The target is a BED-type domain-containing protein from Phytophthora parasitica.

Target sequence: MSTIPSRSLATALFVPEEGDYYQCRICFLRRKQANGTGYTNLVEHLVCYHASTYEDEFRSVQRREGSLD

Starting nanobody, numbered sequentially along the chain: QVQLVESGGGLVQAGDSLRLSCAASGRTFSLYNMGWFRQALGKEREFVAVIGSLGSPTYYTDSVKGRFTISRDNAKNTVYLQMNSLKPEDTAVYYCARIDPGIDVYNPKPEQIKYWGQGTQVTVSS

A model of the two together, with the target as the first chain:
Amino acid sequence: MSTIPSRSLATALFVPEEGDYYQCRICFLRRKQANGTGYTNLVEHLVCYHASTYEDEFRSVQRREGSLD
Amino acid sequence: QVQLVESGGGLVQAGDSLRLSCAASGRTFSLYNMGWFRQALGKEREFVAVIGSLGSPTYYTDSVKGRFTISRDNAKNTVYLQMNSLKPEDTAVYYCARIDPGIDVYNPKPEQIKYWGQGTQVTVSS
Repeated sequence: MSTIPSRSLATALFVPEEGDYYQCRICFLRRKQANGTGYTNLVEHLVCYHASTYEDEFRSVQRREGSLD
Repeated sequence: QVQLVESGGGLVQAGDSLRLSCAASGRTFSLYNMGWFRQALGKEREFVAVIGSLGSPTYYTDSVKGRFTISRDNAKNTVYLQMNSLKPEDTAVYYCARIDPGIDVYNPKPEQIKYWGQGTQVTVSS
């Protein structure tokens, strides 16, 4: 499994929307993650749908957008 | 604030190709989905294409599928629309738009868009 912190993955690869929804930046699908429940649904989405690519996407976003956790 | 500036429009003949560019200002360009709309004289502004913040996925209105390609270069803060096999029906002012979170990327409505460019005219003669 990934050694990248879940908060870092979620912050880099999802865009928050209303109603505790988050849109994946890789595929447009939306996932709900209730306030105060961590990031498990968002990370599960990455692992299930983007297993081979999400870590490379994360590194590219961090390089380009300057956020490292 | 976000500023969007389109360029690359012009007068071409049916069957020609043309590439539009949209230069975006601001540090947050790479966070947003981006789109192209167009407005023909006397018609409502209509959706053409959308691209995800990371360069994929893409989605197109039916009338341009297979002919138009949206792309982006986040290092240059630029969105492109490659238009091939142009038809007189493609004649319009083309607008770049930021597609904010919560907007349906498969059917973005003009009234949901907060930031537009000034537009670039594309005229396709027969």

All structures and binding effects here are computed, and confirming them would take experiments.

The first mutant is p.Asn33His + p.Leu54Ala. In the starting nanobody, our first parent, Asn33 of CDR1 hydrogen-bonds to target Gln23 and lies against Phe28, while Leu54 of CDR2 rests on target Arg25 and Ile26. If both mutations are made, binding is predicted to be far poorer. The mutant cannot be placed reliably on the target. A lost hydrogen bond or reduced nonpolar contact could each contribute.

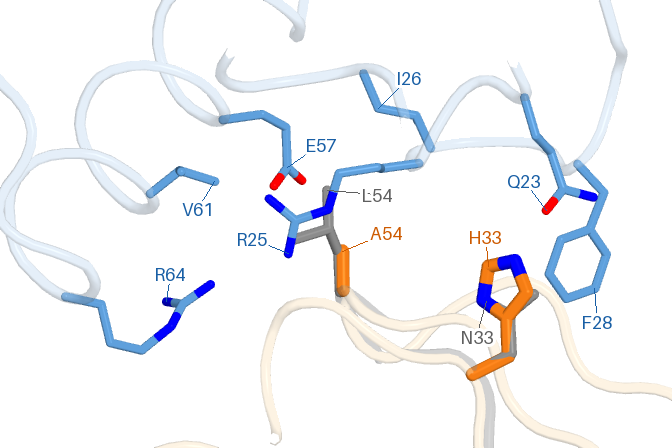
p.Asn33His + p.Leu54Ala is overlaid on the parent's pose, with old side chains gray, new ones orange, and target residues, including Gln23, Arg25, Ile26 and Phe28, blue. Only one of the repeated predictions is pictured each time, with dashes for its possible hydrogen bonds; the text goes by what most predictions agree on, which may be fewer bonds.

In p.Gly52Ser + p.Val105Thr, both positions face target Phe28: Gly52 of CDR2 grazes it and Val105 of CDR3 sits against it. Once these mutations are in the sequence, affinity is expected to be much lower. No dependable binding geometry emerges. Hydroxyl groups may be unwelcome beside this aromatic ring, but the two effects cannot be separated.

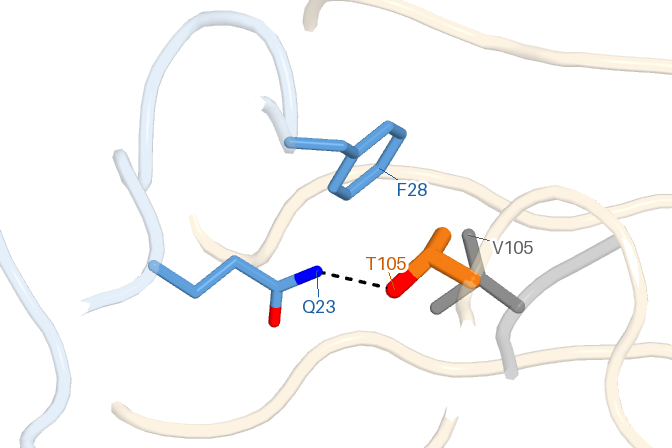
p.Val105Thr is shown beside target Gln23 and Phe28.

Now take p.Ser30Phe in CDR1. Ser30 hydrogen-bonds to target Glu65 and makes a backbone hydrogen bond to target Arg25. After this mutation, the predicted affinity is about the same, and the parent stays. Phe30 keeps the backbone bond and lies against Glu65 without hydrogen-bonding to it, so its larger surface may offset the lost bond.

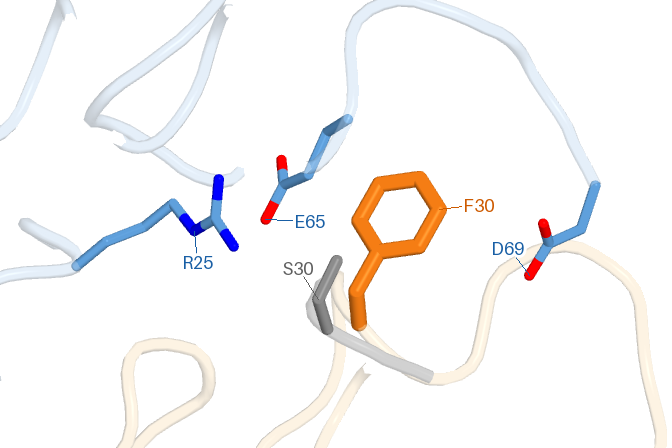
p.Ser30Phe appears with target Arg25, Glu65 and Asp69.

The mutation p.Leu54Ile changes only the shape of the side chain resting on target Arg25 and Ile26. If it is made, modelled binding is poorer. The complex is too uncertain to assign contacts. Isoleucine is similarly hydrophobic but branches closer to the backbone, which suggests that shape matters here.

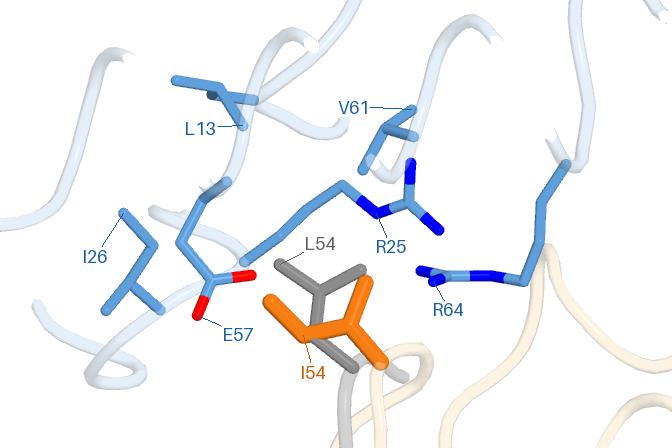
p.Leu54Ile is drawn with target Arg25, Ile26 and Val61.

Next is p.Gly102His + p.Ile103Trp in CDR3, where Gly102 and Ile103 make backbone hydrogen bonds to target Glu17 and Arg30, respectively. Once both mutations are present, computed affinity is far lower. There is no trustworthy pose to inspect, but two bulky rings may keep the loop from presenting its backbone to the target.

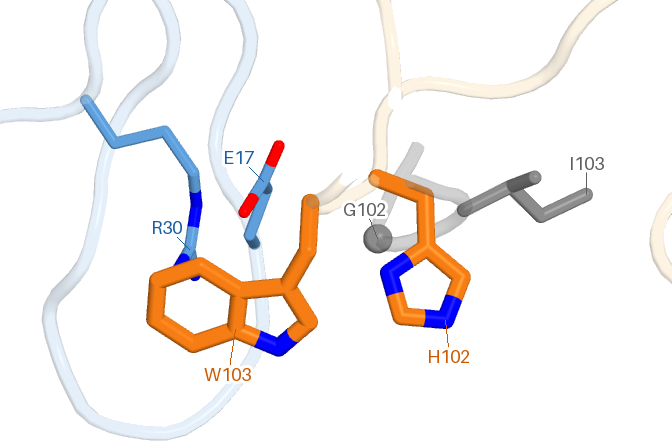
p.Gly102His + p.Ile103Trp is shown near target Glu17 and Arg30.

Consider p.Leu54Arg + p.Tyr106His. Leu54 contacts target Arg25 and Ile26, and Tyr106 of CDR3 only brushes target Phe28. After these mutations, the predicted affinity is much lower. The binding geometry is unresolved. A positive charge beside target Arg25 is a plausible liability, although His106 may share the blame.

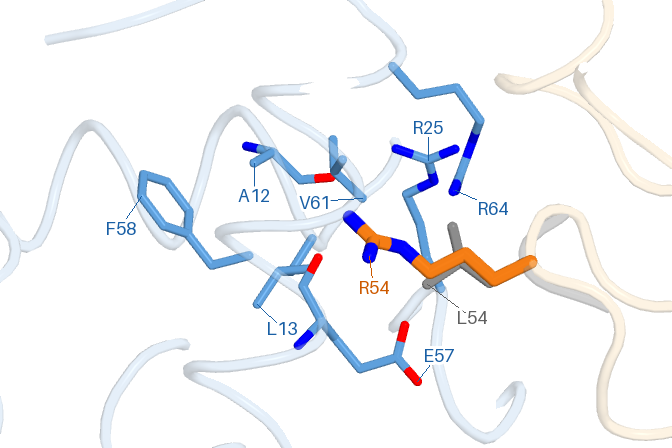
p.Leu54Arg is overlaid on the parent's pose near target Arg25, Glu57 and Val61.

In p.Leu31Phe + p.Val105Pro, the original CDR1 leucine skims target Val15, Arg25 and Glu65, and the valine contacts target Phe28. If both mutations are made, binding is expected to be comparable, so neither is kept. Phe31 settles against target Val15, while Pro105 and now Tyr106 lie against target Phe28. These nonpolar replacements seem tolerated, but the added contacts bring no evident gain.

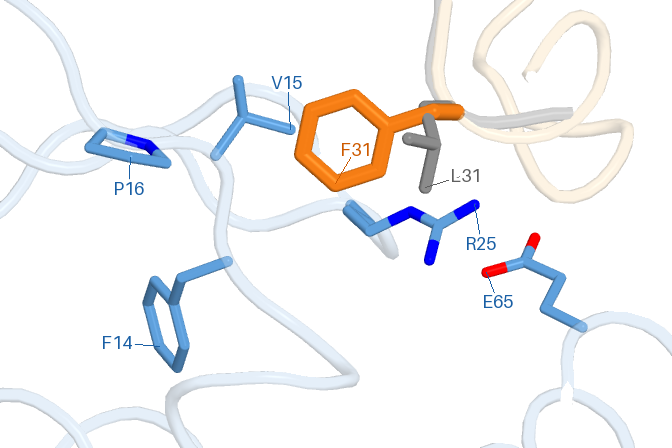
p.Leu31Phe appears with target Val15, Arg25 and Glu65.

The mutant p.Ser30Tyr + p.Ile103Leu replaces the serine bonded to target Arg25 and Glu65 and the isoleucine whose backbone bonds to target Arg30. Once these mutations are in the sequence, predicted affinity is higher, and this becomes the parent. Both backbone bonds persist. Tyr30 loses the hydrogen bond to Glu65 but lies against it and target Leu68. Elsewhere, binder Pro57 gains contact with target Ile26, and binder Tyr106 with target Phe28. Broader packing may explain the gain, though neither mutation can be credited alone.

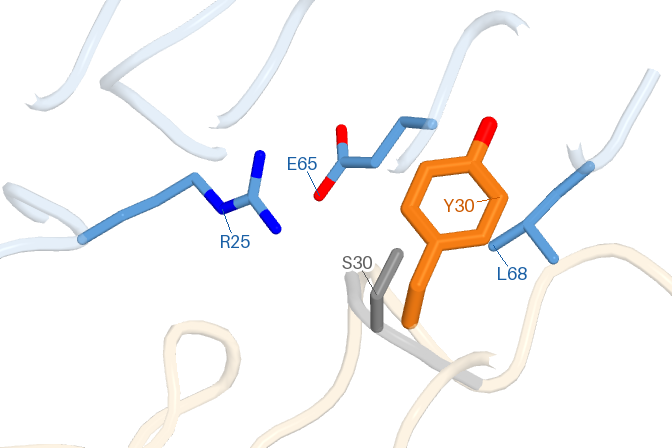
p.Ser30Tyr is drawn with target Arg25, Glu65 and Leu68.

In CDR2, p.Pro57Ala replaces a proline lying across target Ile26, Cys27 and Phe28. After this mutation, the computed affinity is higher, and Ala57 is carried forward. Alanine keeps the Cys27 and Phe28 contacts, and binder Ser56 gains a hydrogen bond to the backbone of target Ile26. Removing the proline ring may let the loop adjust enough to form that bond.

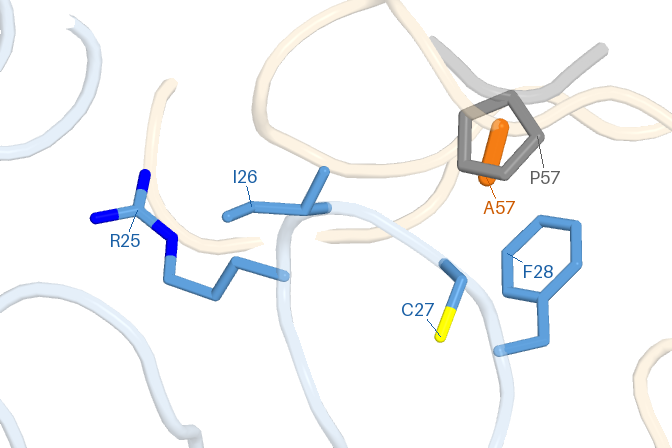
p.Pro57Ala is shown against target Ile26, Cys27 and Phe28.

We return to CDR1 with p.Tyr30Ser + p.Leu31Arg. In the current parent, Tyr30 contacts target Glu65 and Leu68 and hydrogen-bonds to Arg25 and Asp69, while Leu31 hardly reaches target Val15. If both mutations are made, binding is predicted to be better, and the mutant becomes the parent. Ser30 recovers its hydrogen bond to target Glu65. Arg31 forms a salt bridge with that glutamate and hydrogen-bonds to the target backbone at Thr11, Ala12 and Phe14. Arginine can donate several hydrogen bonds at once, which probably outweighs the cost of lying against the like-charged target Arg25.

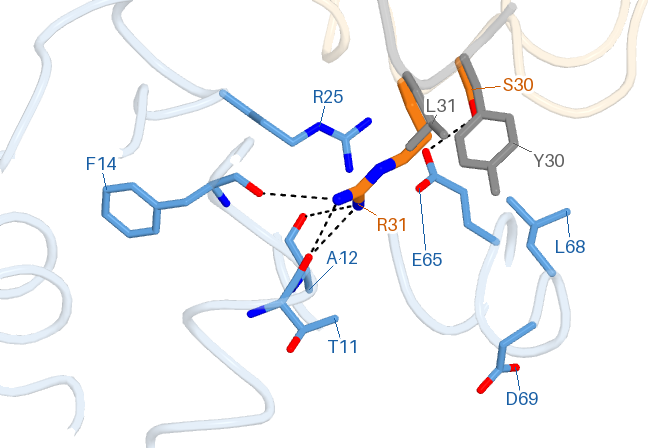
p.Tyr30Ser + p.Leu31Arg appears with target Thr11, Ala12, Phe14, Arg25 and Glu65.

With p.Leu54Ser, a small polar residue replaces the leucine on target Arg25 and Ile26. Once it is in the sequence, affinity is expected to be far lower. Ser54 still touches Arg25 and hydrogen-bonds to its backbone, but loses Ile26. Binder Ser56 also trades its hydrogen bond to Ile26 for simple contact. The new bond apparently cannot make up for these losses.

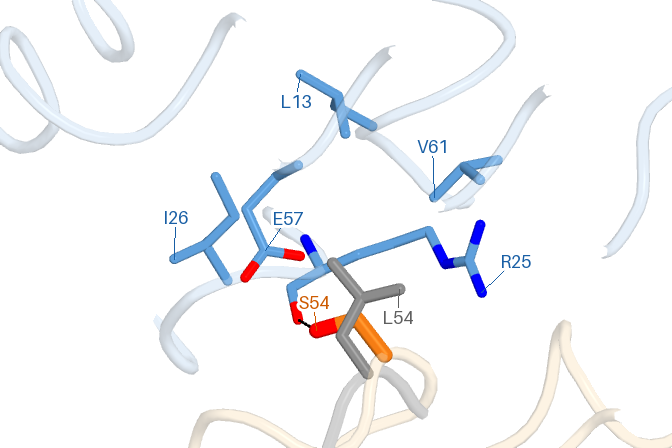
p.Leu54Ser is drawn with target Arg25, Ile26 and Glu57.

In p.Arg31Leu + p.Asp104Arg, the outgoing arginine engages target Glu65 and the backbone of Thr11, Ala12 and Phe14, whereas Asp104 of CDR3 has no consistent target partner. After these mutations, the modelled affinity is much lower. Leu31 merely rests on target Leu68, and Arg104 finds no lasting contact either. Losing the Arg31 network is the likeliest cause, though the charge reversal at 104 may contribute.

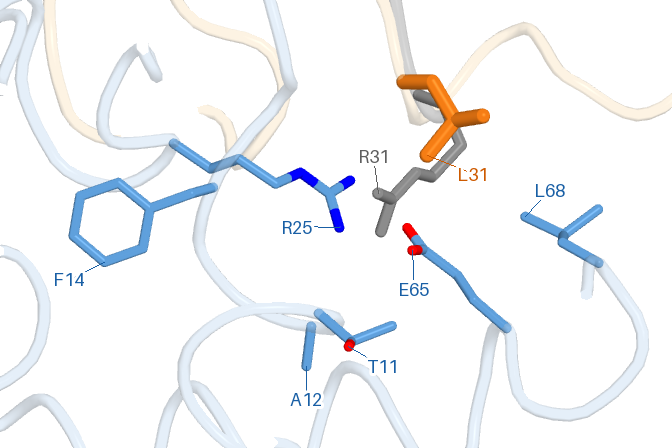
p.Arg31Leu is shown with target Thr11, Ala12, Phe14, Glu65 and Leu68.

The mutation p.Leu103Trp enlarges a CDR3 residue whose backbone bonds to target Arg30. If it is made, predicted binding is poorer. That bond survives, but binder Tyr106 loses its contact with target Phe28. The large ring gains no new target contact and may shift the loop.

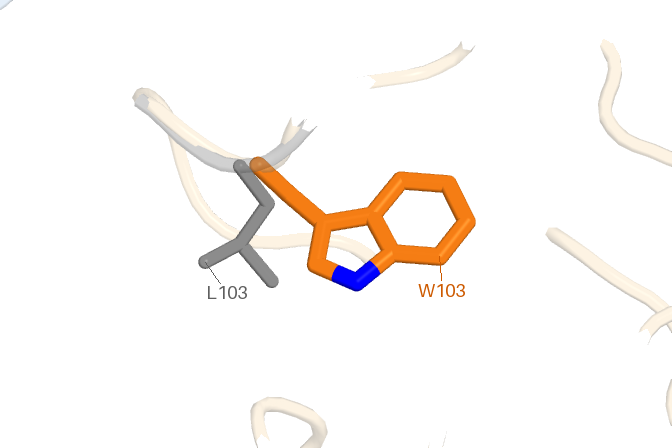
p.Leu103Trp is shown with no target residue near enough to draw.

The mutant p.Gly52Thr + p.Gly102Gln replaces two glycines, the first grazing target Phe28 and the second making a backbone bond to target Glu17. Once both mutations are present, computed affinity is far lower. Thr52 contacts target Cys27 and Phe28, and Gln102 keeps the bond while touching target Glu17 and Glu18. Binder Ser56 gains packing against target Ile26, but binder Ser30 and Ala57 lose theirs against target Glu65 and Cys27, respectively. These contacts do not readily explain so large a drop; the loops may need glycine's compactness or flexibility.

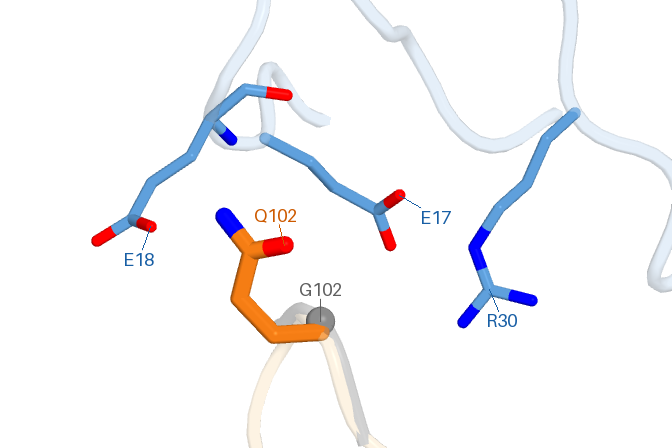
p.Gly102Gln appears with target Glu17, Glu18 and Arg30.

Now consider p.Leu54Ile + p.Tyr106Pro, which alters the leucine on target Arg25 and Ile26 and the tyrosine on target Phe28. After these mutations, the predicted affinity is much lower. Both positions keep their partners, and Ile54 adds target Val61. Binder Ser56 loses its bond to the target Ile26 backbone, instead touching that residue and bonding to target Glu57. This rearrangement may be costly, in keeping with the earlier isoleucine result, and proline may also constrain CDR3.

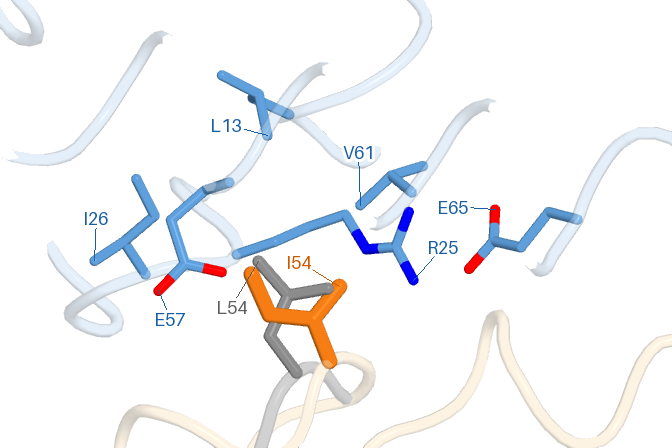
p.Leu54Ile is drawn with target Arg25, Ile26, Glu57 and Val61.

In p.Arg27Met + p.Gly52Phe, both original residues make only glancing contact, Arg27 of CDR1 with target Leu68 and Gly52 with target Phe28. If both mutations are made, binding is expected to be far poorer. No convincing placement is found. Phenylalanine may not fit in the space glycine leaves, but an effect of Met27 cannot be excluded.

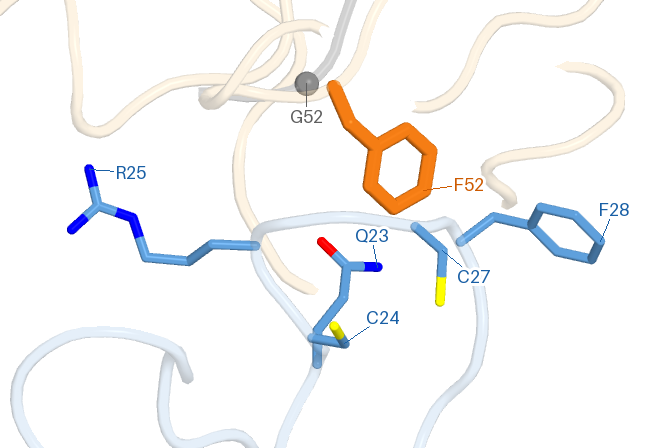
p.Gly52Phe is shown near target Gln23, Cys27 and Phe28.

The mutation p.Ala57Ile enlarges the residue lying on target Cys27 and Phe28. Once it is in the sequence, modelled affinity is lower. Ile57 keeps both contacts and adds target Ile26, which proline also touched. Since both fare worse than alanine, a small residue seems to suit this loop more than extra contact does.

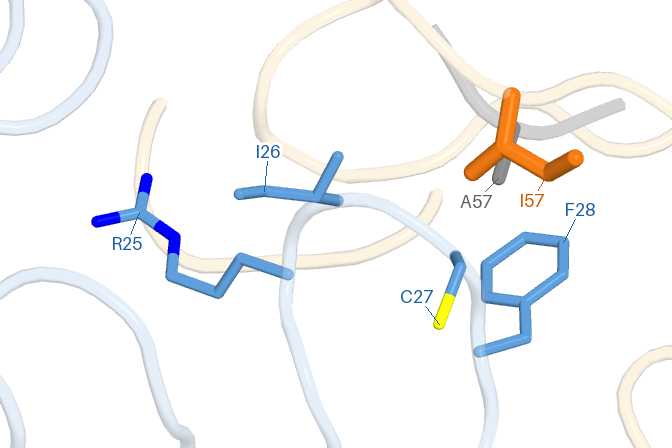
p.Ala57Ile appears with target Ile26, Cys27 and Phe28.

The best design overall is p.Leu31Arg + p.Pro57Ala + p.Ile103Leu, with position 30 back at serine. It is predicted to bind far better than the starting nanobody, and its interface is modelled with confidence.

Final sequence: QVQLVESGGGLVQAGDSLRLSCAASGRTFSRYNMGWFRQALGKEREFVAVIGSLGSATYYTDSVKGRFTISRDNAKNTVYLQMNSLKPEDTAVYYCARIDPGLDVYNPKPEQIKYWGQGTQVTVSS

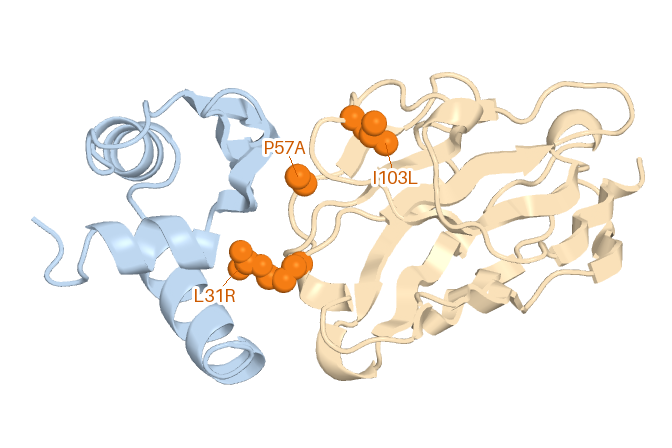
The whole final complex has the target in pale blue and the binder in pale orange, with side chains that differ from the start as orange spheres.

Against this target, the predictions favor a binder that covers the stretch from Arg25 to Phe28 and anchors itself nearby with hydrogen bonds. In CDR1, they favor arginine at 31, reaching target Glu65 and the backbone of Thr11, Ala12 and Phe14, along with Asn33 for target Gln23. Position 30 accepts serine or an aromatic residue. In CDR2, they favor leucine specifically at 54, against target Arg25 and Ile26, with binder Ser53 and Ser56 hydrogen-bonding to those same residues, and a small alanine at 57. Binder Val50, Ala57, Val105 and Tyr106 give target Phe28 largely nonpolar surroundings. In CDR3, Pro101 meets target Val15, while Gly102 and Leu103 make backbone bonds to target Glu17 and Arg30.

The predictions disfavor serine or isoleucine at binder position 54, isoleucine or proline at 57, and tryptophan at 103. They also suggest keeping Arg31, Gly52 and Gly102, although that evidence comes only from paired mutations. Extra contact alone is a poor guide here, especially when it disturbs the bonds and packing of neighboring residues.